# Fitting an antibody Fv to an ACT domain-containing protein

The binder covers a largely helical surface, mixing hydrophobic and positively charged side chains, on an ACT domain-containing protein from Alphaproteobacteria. All structures and binding effects described here are computed, not measured.

Target: MPAPSLTPPPPESRPTDPGRTACFAVLAEPDPASLPRVLELFAKRGLVPSSVQSRLFEPDETLHVDVQVPTLTRDESDYIARCLRAIPLVRQVLTSERHRALAEPQALIA

Starting Fv: VH: EVQLVQSGAEVKKPGSSVKVSCKASGGTFRYSAFSWVRQAPGQGLEWMGAILPSSGYTNYAQKFQGRVTITADESTSTAYMELSSLRSEDTAVYYCARSPFPFDGFEYWGQGTLVTVSS VL: NFMLTQPHSVSESPGKTVTISCTRSSGSSSNSFVQWYQQRPGSAPTTVIYEDNKRPSGVPDRFSGSIDSSSNSASLTISGLKTEDEADYYCQSFDFSTRSTVFGGGTKLTVL

Binder residues are marked HC (heavy chain) or LC (light chain); unmarked residues are the target's. Numbering is sequential along each chain. Each variant is compared with the working design, the best so far.

## Variant 1

Problem: LC Glu51 forms a salt bridge with target Lys44. What does aspartate in its place do?

Solution: The modelled likelihood of binding is about the same, and glutamate stays. Aspartate, being shorter, only grazes Lys44, and LC Arg99 loses its hydrogen bond to the Arg85 backbone. New contacts between LC Asn31 and Tyr79 may compensate.

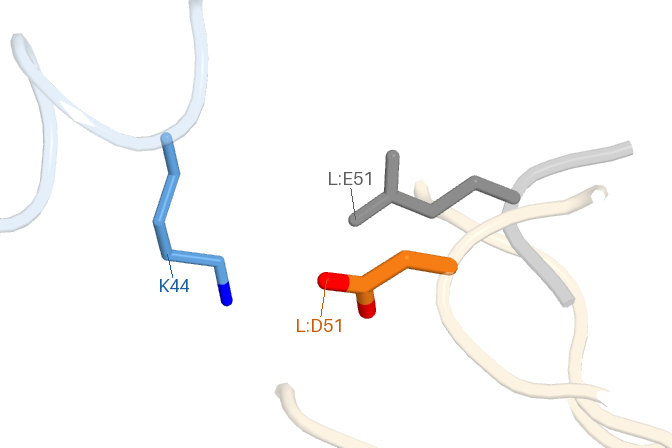
Aspartate (orange) in place of LC Glu51 (gray), with target Lys44 (blue). Dashes in these pictures mark polar contacts in a single prediction; the text follows the consensus of the predictions, so the two can differ.

## Variant 2

Problem: Glutamine goes in place of HC Asp104, which pairs with Lys44; phenylalanine in place of HC Glu107, which brushes Met1 and Ala3; and aspartate in place of LC Phe96, which rests against Tyr79, Arg82, Cys83 and Ala86. What follows?

Solution: The variant is far less likely to bind, by the model, and is dropped. No reliable pose emerges. Losing a salt bridge and putting charge into a packed site could both contribute.

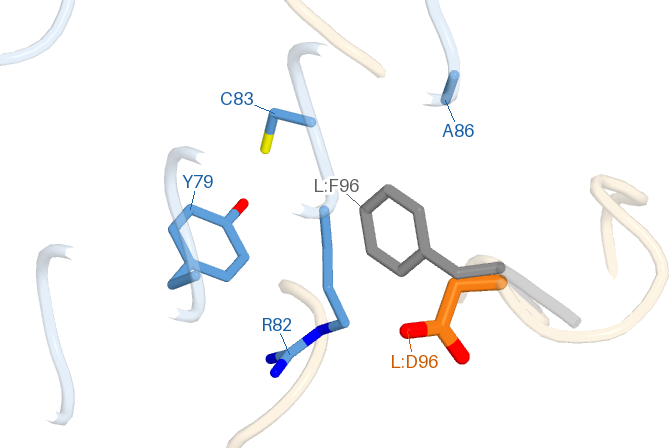
Aspartate in place of LC Phe96, overlaid on the earlier pose, with target Tyr79, Arg82, Cys83 and Ala86.

## Variant 3

Problem: What about tyrosine alone in place of LC Phe96, against that same patch?

Solution: The model finds binding far less likely, so phenylalanine stays. The Fv cannot be placed with confidence. Tyrosine adds only a hydroxyl, suggesting that the site lacks room or a partner for a polar group.

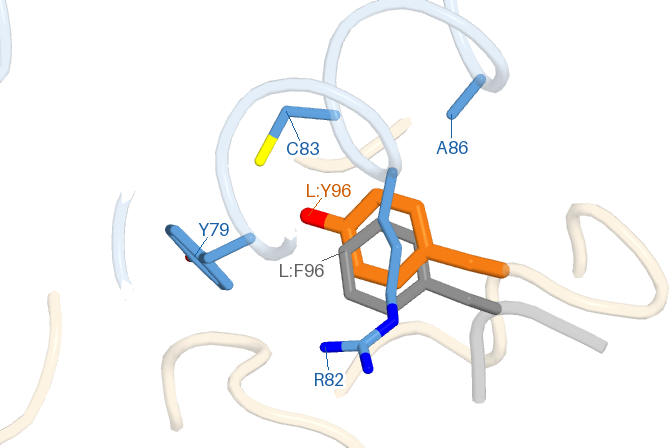
Tyrosine in place of LC Phe96, with target Tyr79, Arg82, Cys83 and Ala86.

## Variant 4

Problem: HC Phe101, in CDR-H3, lies against Arg37, Glu40 and Ile87. How does glutamate fare in its place?

Solution: Binding becomes far less likely in the model, and the mutation is discarded. The pose is uncertain. Glutamate probably sacrifices the ring's packing and may repel Glu40.

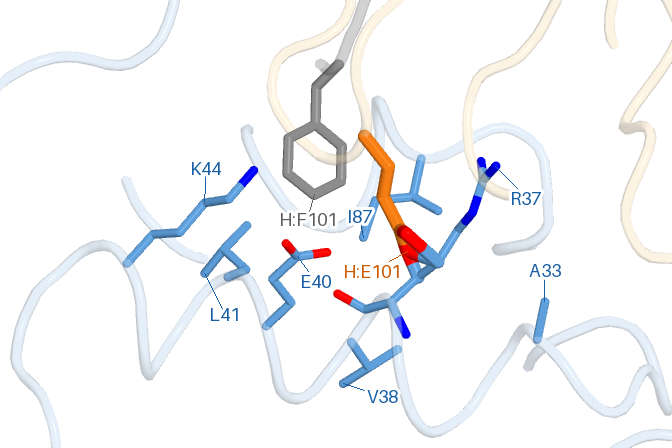
Glutamate in place of HC Phe101, with target residues including Arg37, Glu40, Leu41 and Ile87.

## Variant 5

Problem: HC Tyr31, in CDR-H1, touches Ala33 and Arg37 and makes a backbone hydrogen bond with Arg37. What happens with asparagine in its place?

Solution: By the model, this variant is far more likely to bind, and it becomes the working design. The hydrogen bond survives while the packing disappears. The contacts do not explain the gain; perhaps the bulky ring hinders the loop's fit.

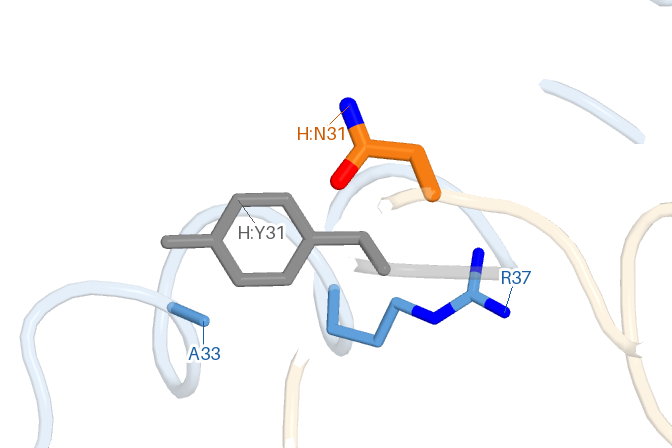
Asparagine in place of HC Tyr31, with target Ala33 and Arg37.

## Variant 6

Problem: LC Asn31, in CDR-L1, meets Arg82 through packing and a backbone hydrogen bond. What does arginine in its place do?

Solution: The predicted chance of binding hardly moves, so asparagine remains. The packing goes but the hydrogen bond persists, suggesting that this side chain matters little.

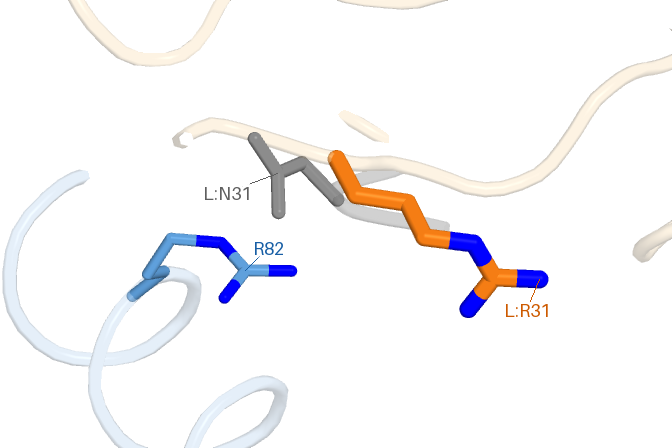
Arginine in place of LC Asn31, with target Arg82.

## Variant 7

Problem: Framework residue LC Tyr50 has no consistent target contact. What comes of aspartate in its place?

Solution: The model rates binding more likely, and the mutation is carried forward. Aspartate makes no lasting contact either, but HC Pro100 now meets Lys44, and LC Lys54 approaches the like-charged Arg45. Added negative charge may suit this basic surface.

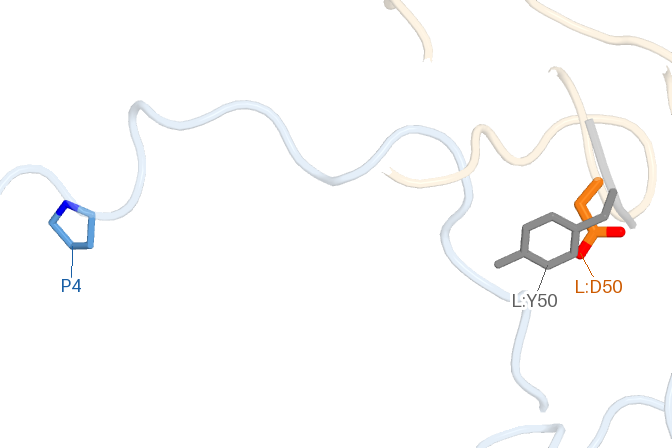
Aspartate in place of LC Tyr50, with target Pro4.

## Variant 8

Problem: HC Phe101 now contacts Arg37, Glu40, Leu41 and Ile87. How does tryptophan in its place compare?

Solution: It is far less likely to bind, by the model, and is set aside. Tryptophan touches the same residues, but HC Pro100 loses its backbone hydrogen bond with Arg37, and HC Asp104 its packing against Lys44. The larger ring probably displaces the loop.

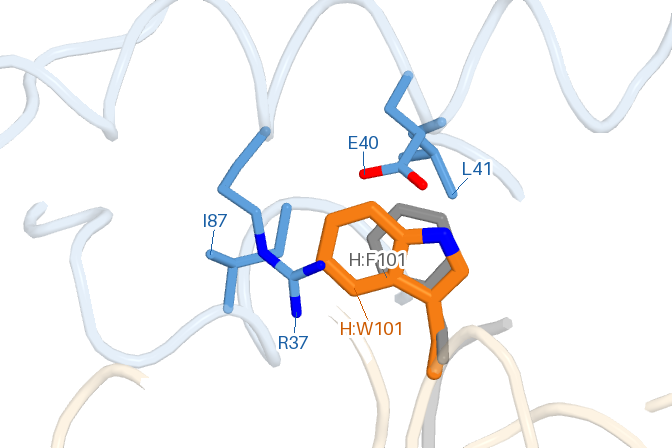
Tryptophan in place of HC Phe101, with target Arg37, Glu40, Leu41 and Ile87.

## Variant 9

Problem: Alanine goes in place of HC Ser55, which grazes Pro88; glycine in place of HC Pro100, which contacts Arg37 and Lys44; and isoleucine in place of HC Pro102, which lacks a steady partner. What results?

Solution: Binding is predicted to be more likely, and all three join the working design. HC Ala55 nestles against Pro88 and Leu89, and HC Ile102 against Ala86. HC Gly100 keeps the backbone bond with Arg37. Lys44 loses packing from HC positions 100 and 104, and its bridge to LC Glu51. New hydrophobic contact may outweigh those losses, though no single mutation can be credited.

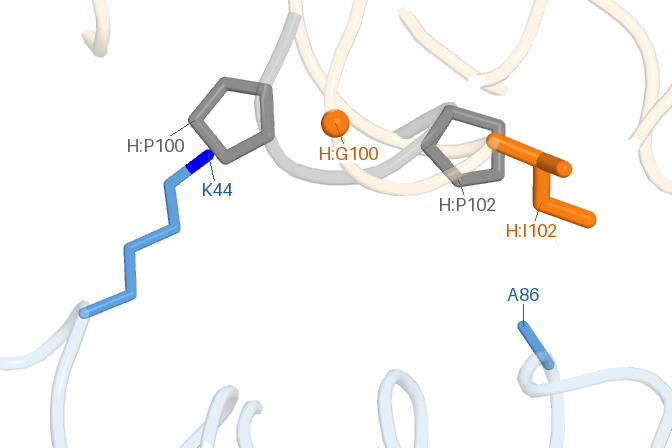
Glycine and isoleucine in place of HC Pro100 and HC Pro102, with target Lys44 and Ala86.

## Variant 10

Problem: LC Phe33, in CDR-L1, leans on Arg45 and Tyr79. What does methionine in its place do?

Solution: This variant is more likely to bind, according to the model, and is kept. Methionine still packs against Tyr79 and adds a backbone hydrogen bond with it. LC Glu51 switches from Arg45 to Lys44, and LC Lys54 no longer sits near Arg45. A flexible side chain may let these charges settle better.

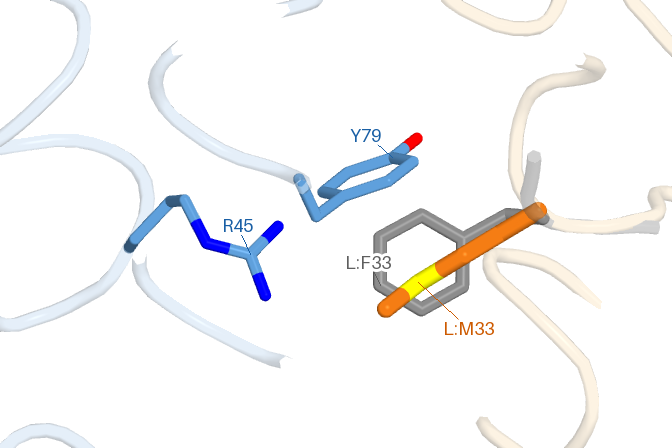
Methionine in place of LC Phe33, with target Arg45 and Tyr79.

## Variant 11

Problem: HC Tyr57, in CDR-H2, rests on Pro88. What happens with leucine in its place?

Solution: The model makes binding less likely, so tyrosine stays. Leucine still reaches Pro88, but HC Ala55 loses Leu89 and LC Glu51 loses its bridge to Lys44. A flat ring may seat the proline better than a branched chain.

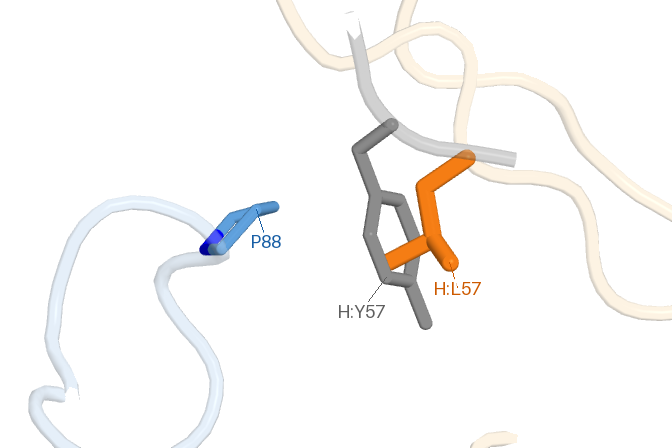
Leucine in place of HC Tyr57, with target Pro88.

## Variant 12

Problem: Valine goes in place of HC Gly100, backbone-bonded to Arg37; proline in place of HC Phe103, which covers Leu41, Cys83 and Ala86; and isoleucine in place of LC Ser29, which has no regular contact. What is the effect?

Solution: The combination is less likely to bind, by the model, and is dropped. HC Val100 adds packing against Lys44, but HC Pro103 misses Leu41. Among other shifts, LC Met33 loses its hydrogen bond with Tyr79. Reduced hydrophobic coverage is one possible cause.

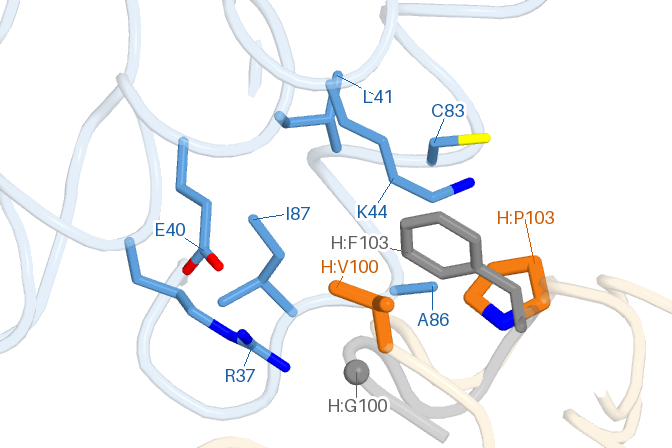
Proline in place of HC Phe103 and valine in place of HC Gly100, with target residues including Leu41, Lys44, Cys83 and Ala86.

## Variant 13

Problem: LC Phe94, in CDR-L3, makes no sustained target contact. What does alanine in its place do?

Solution: Predicted binding is far less likely, and phenylalanine is retained. Alanine also lacks steady contact, while LC Arg99 gains a hydrogen bond to the Ala86 backbone. The contacts leave the result unexplained; the ring may brace the binding loops from within.

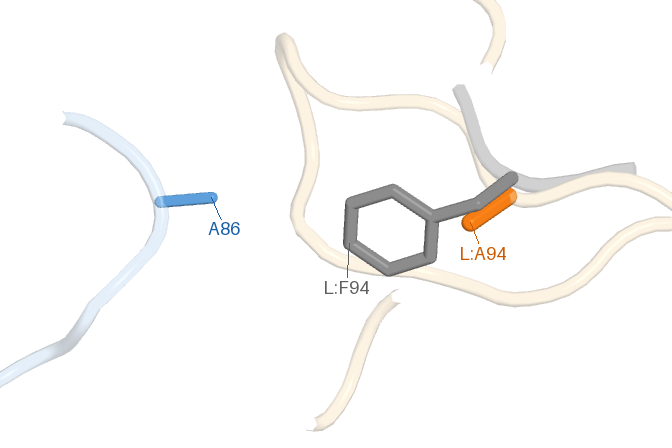
Alanine in place of LC Phe94, with target Ala86.

## Variant 14

Problem: Glutamine goes in place of HC Asn31, backbone-bonded to Arg37; alanine in place of HC Phe103, on Leu41, Cys83 and Ala86; and tryptophan in place of LC Ser32, which skims Tyr79. How does this fare?

Solution: By the model, binding is far less likely, and the working design stands. HC Gln31 keeps the bond, but HC Ala103 merely brushes Tyr79 and Cys83, and LC Trp32 Tyr79 and Arg82. LC Met33 again loses its hydrogen bond. The missing ring plausibly outweighs contacts gained elsewhere, though its effect is not isolated.

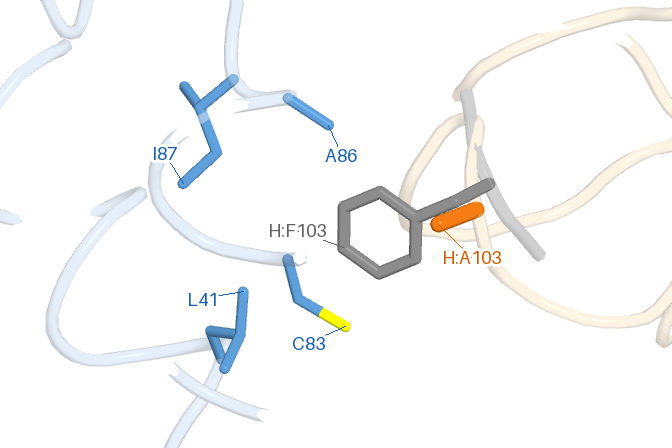
Alanine in place of HC Phe103, with target Leu41, Cys83, Ala86 and Ile87.

## Variant 15

Problem: Lysine goes in place of both HC Asp104, paired with Lys44, and LC Arg99, bonded to the Arg85 backbone. Glycine goes in place of LC Ser30, which lacks steady contact. What follows?

Solution: The model judges this variant far less likely to bind, and it is discarded. It yields no dependable pose. Charge reversal beside Lys44 is a plausible cause, although the other mutations may contribute.

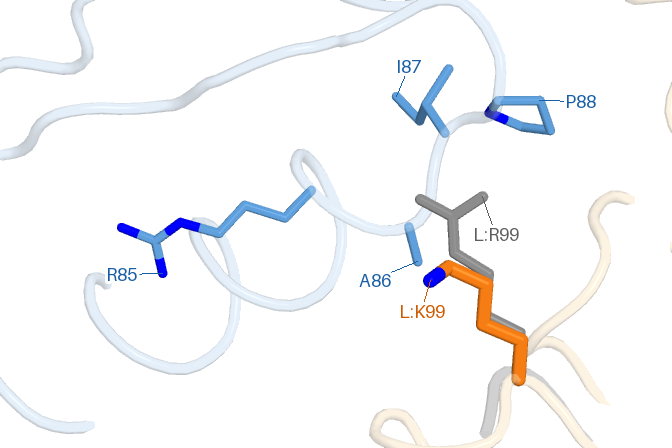
Lysine in place of LC Arg99, overlaid on the earlier pose, with target Arg85, Ala86, Ile87 and Pro88.

## Variant 16

Problem: Tyrosine goes in place of HC Asn31, backbone-bonded to Arg37; leucine in place of HC Ile102, now just grazing Ala86; and tyrosine in place of LC Phe94, without steady contact. What happens?

Solution: Binding is less likely in the model, so none is kept. HC Tyr31 retains the bond and touches Ala33, HC Leu102 meets Pro88, and LC Tyr94 finds no regular partner. A cost from HC Tyr31 would agree with variant 5, but the effects cannot be separated.

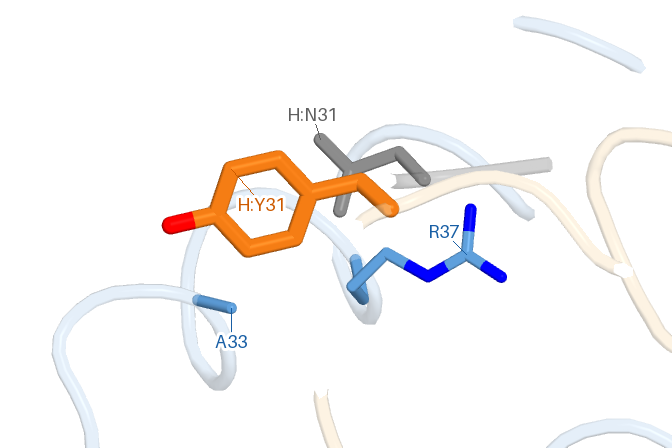
Tyrosine in place of HC Asn31, with target Ala33 and Arg37.

## What this target wants

The best design is variant 10, predicted to be far more likely to bind than the start, with a confidently modelled interface. It carries HC Asn31, HC Ala55, HC Gly100, HC Ile102, LC Met33 and LC Asp50.

Final Fv: VH: EVQLVQSGAEVKKPGSSVKVSCKASGGTFRNSAFSWVRQAPGQGLEWMGAILPSAGYTNYAQKFQGRVTITADESTSTAYMELSSLRSEDTAVYYCARSGFIFDGFEYWGQGTLVTVSS VL: NFMLTQPHSVSESPGKTVTISCTRSSGSSSNSMVQWYQQRPGSAPTTVIDEDNKRPSGVPDRFSGSIDSSSNSASLTISGLKTEDEADYYCQSFDFSTRSTVFGGGTKLTVL

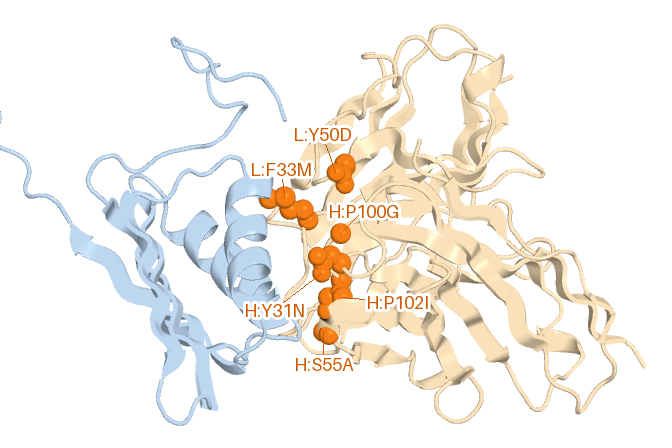
The final complex, with the target pale blue, the binder pale orange and side chains that differ from the start as orange spheres.

The predictions favor a core of phenylalanines: HC Phe101 against Arg37, Leu41 and Ile87, HC Phe103 against Leu41, Cys83 and Ala86, and LC Phe96 against Tyr79, Arg82, Cys83 and Ala86. Around it they favor acidic HC Asp104 and LC Glu51 facing Lys44, aromatic HC Tyr57 on Pro88, compact HC Asn31 beside Arg37 and flexible LC Met33 on Tyr79. Away from direct contact, they prefer acidic LC Asp50 and the ring of LC Phe94. They argue against enlarging the core rings or making them polar and, less certainly, against shrinking HC Phe103 or placing positive charge opposite Lys44.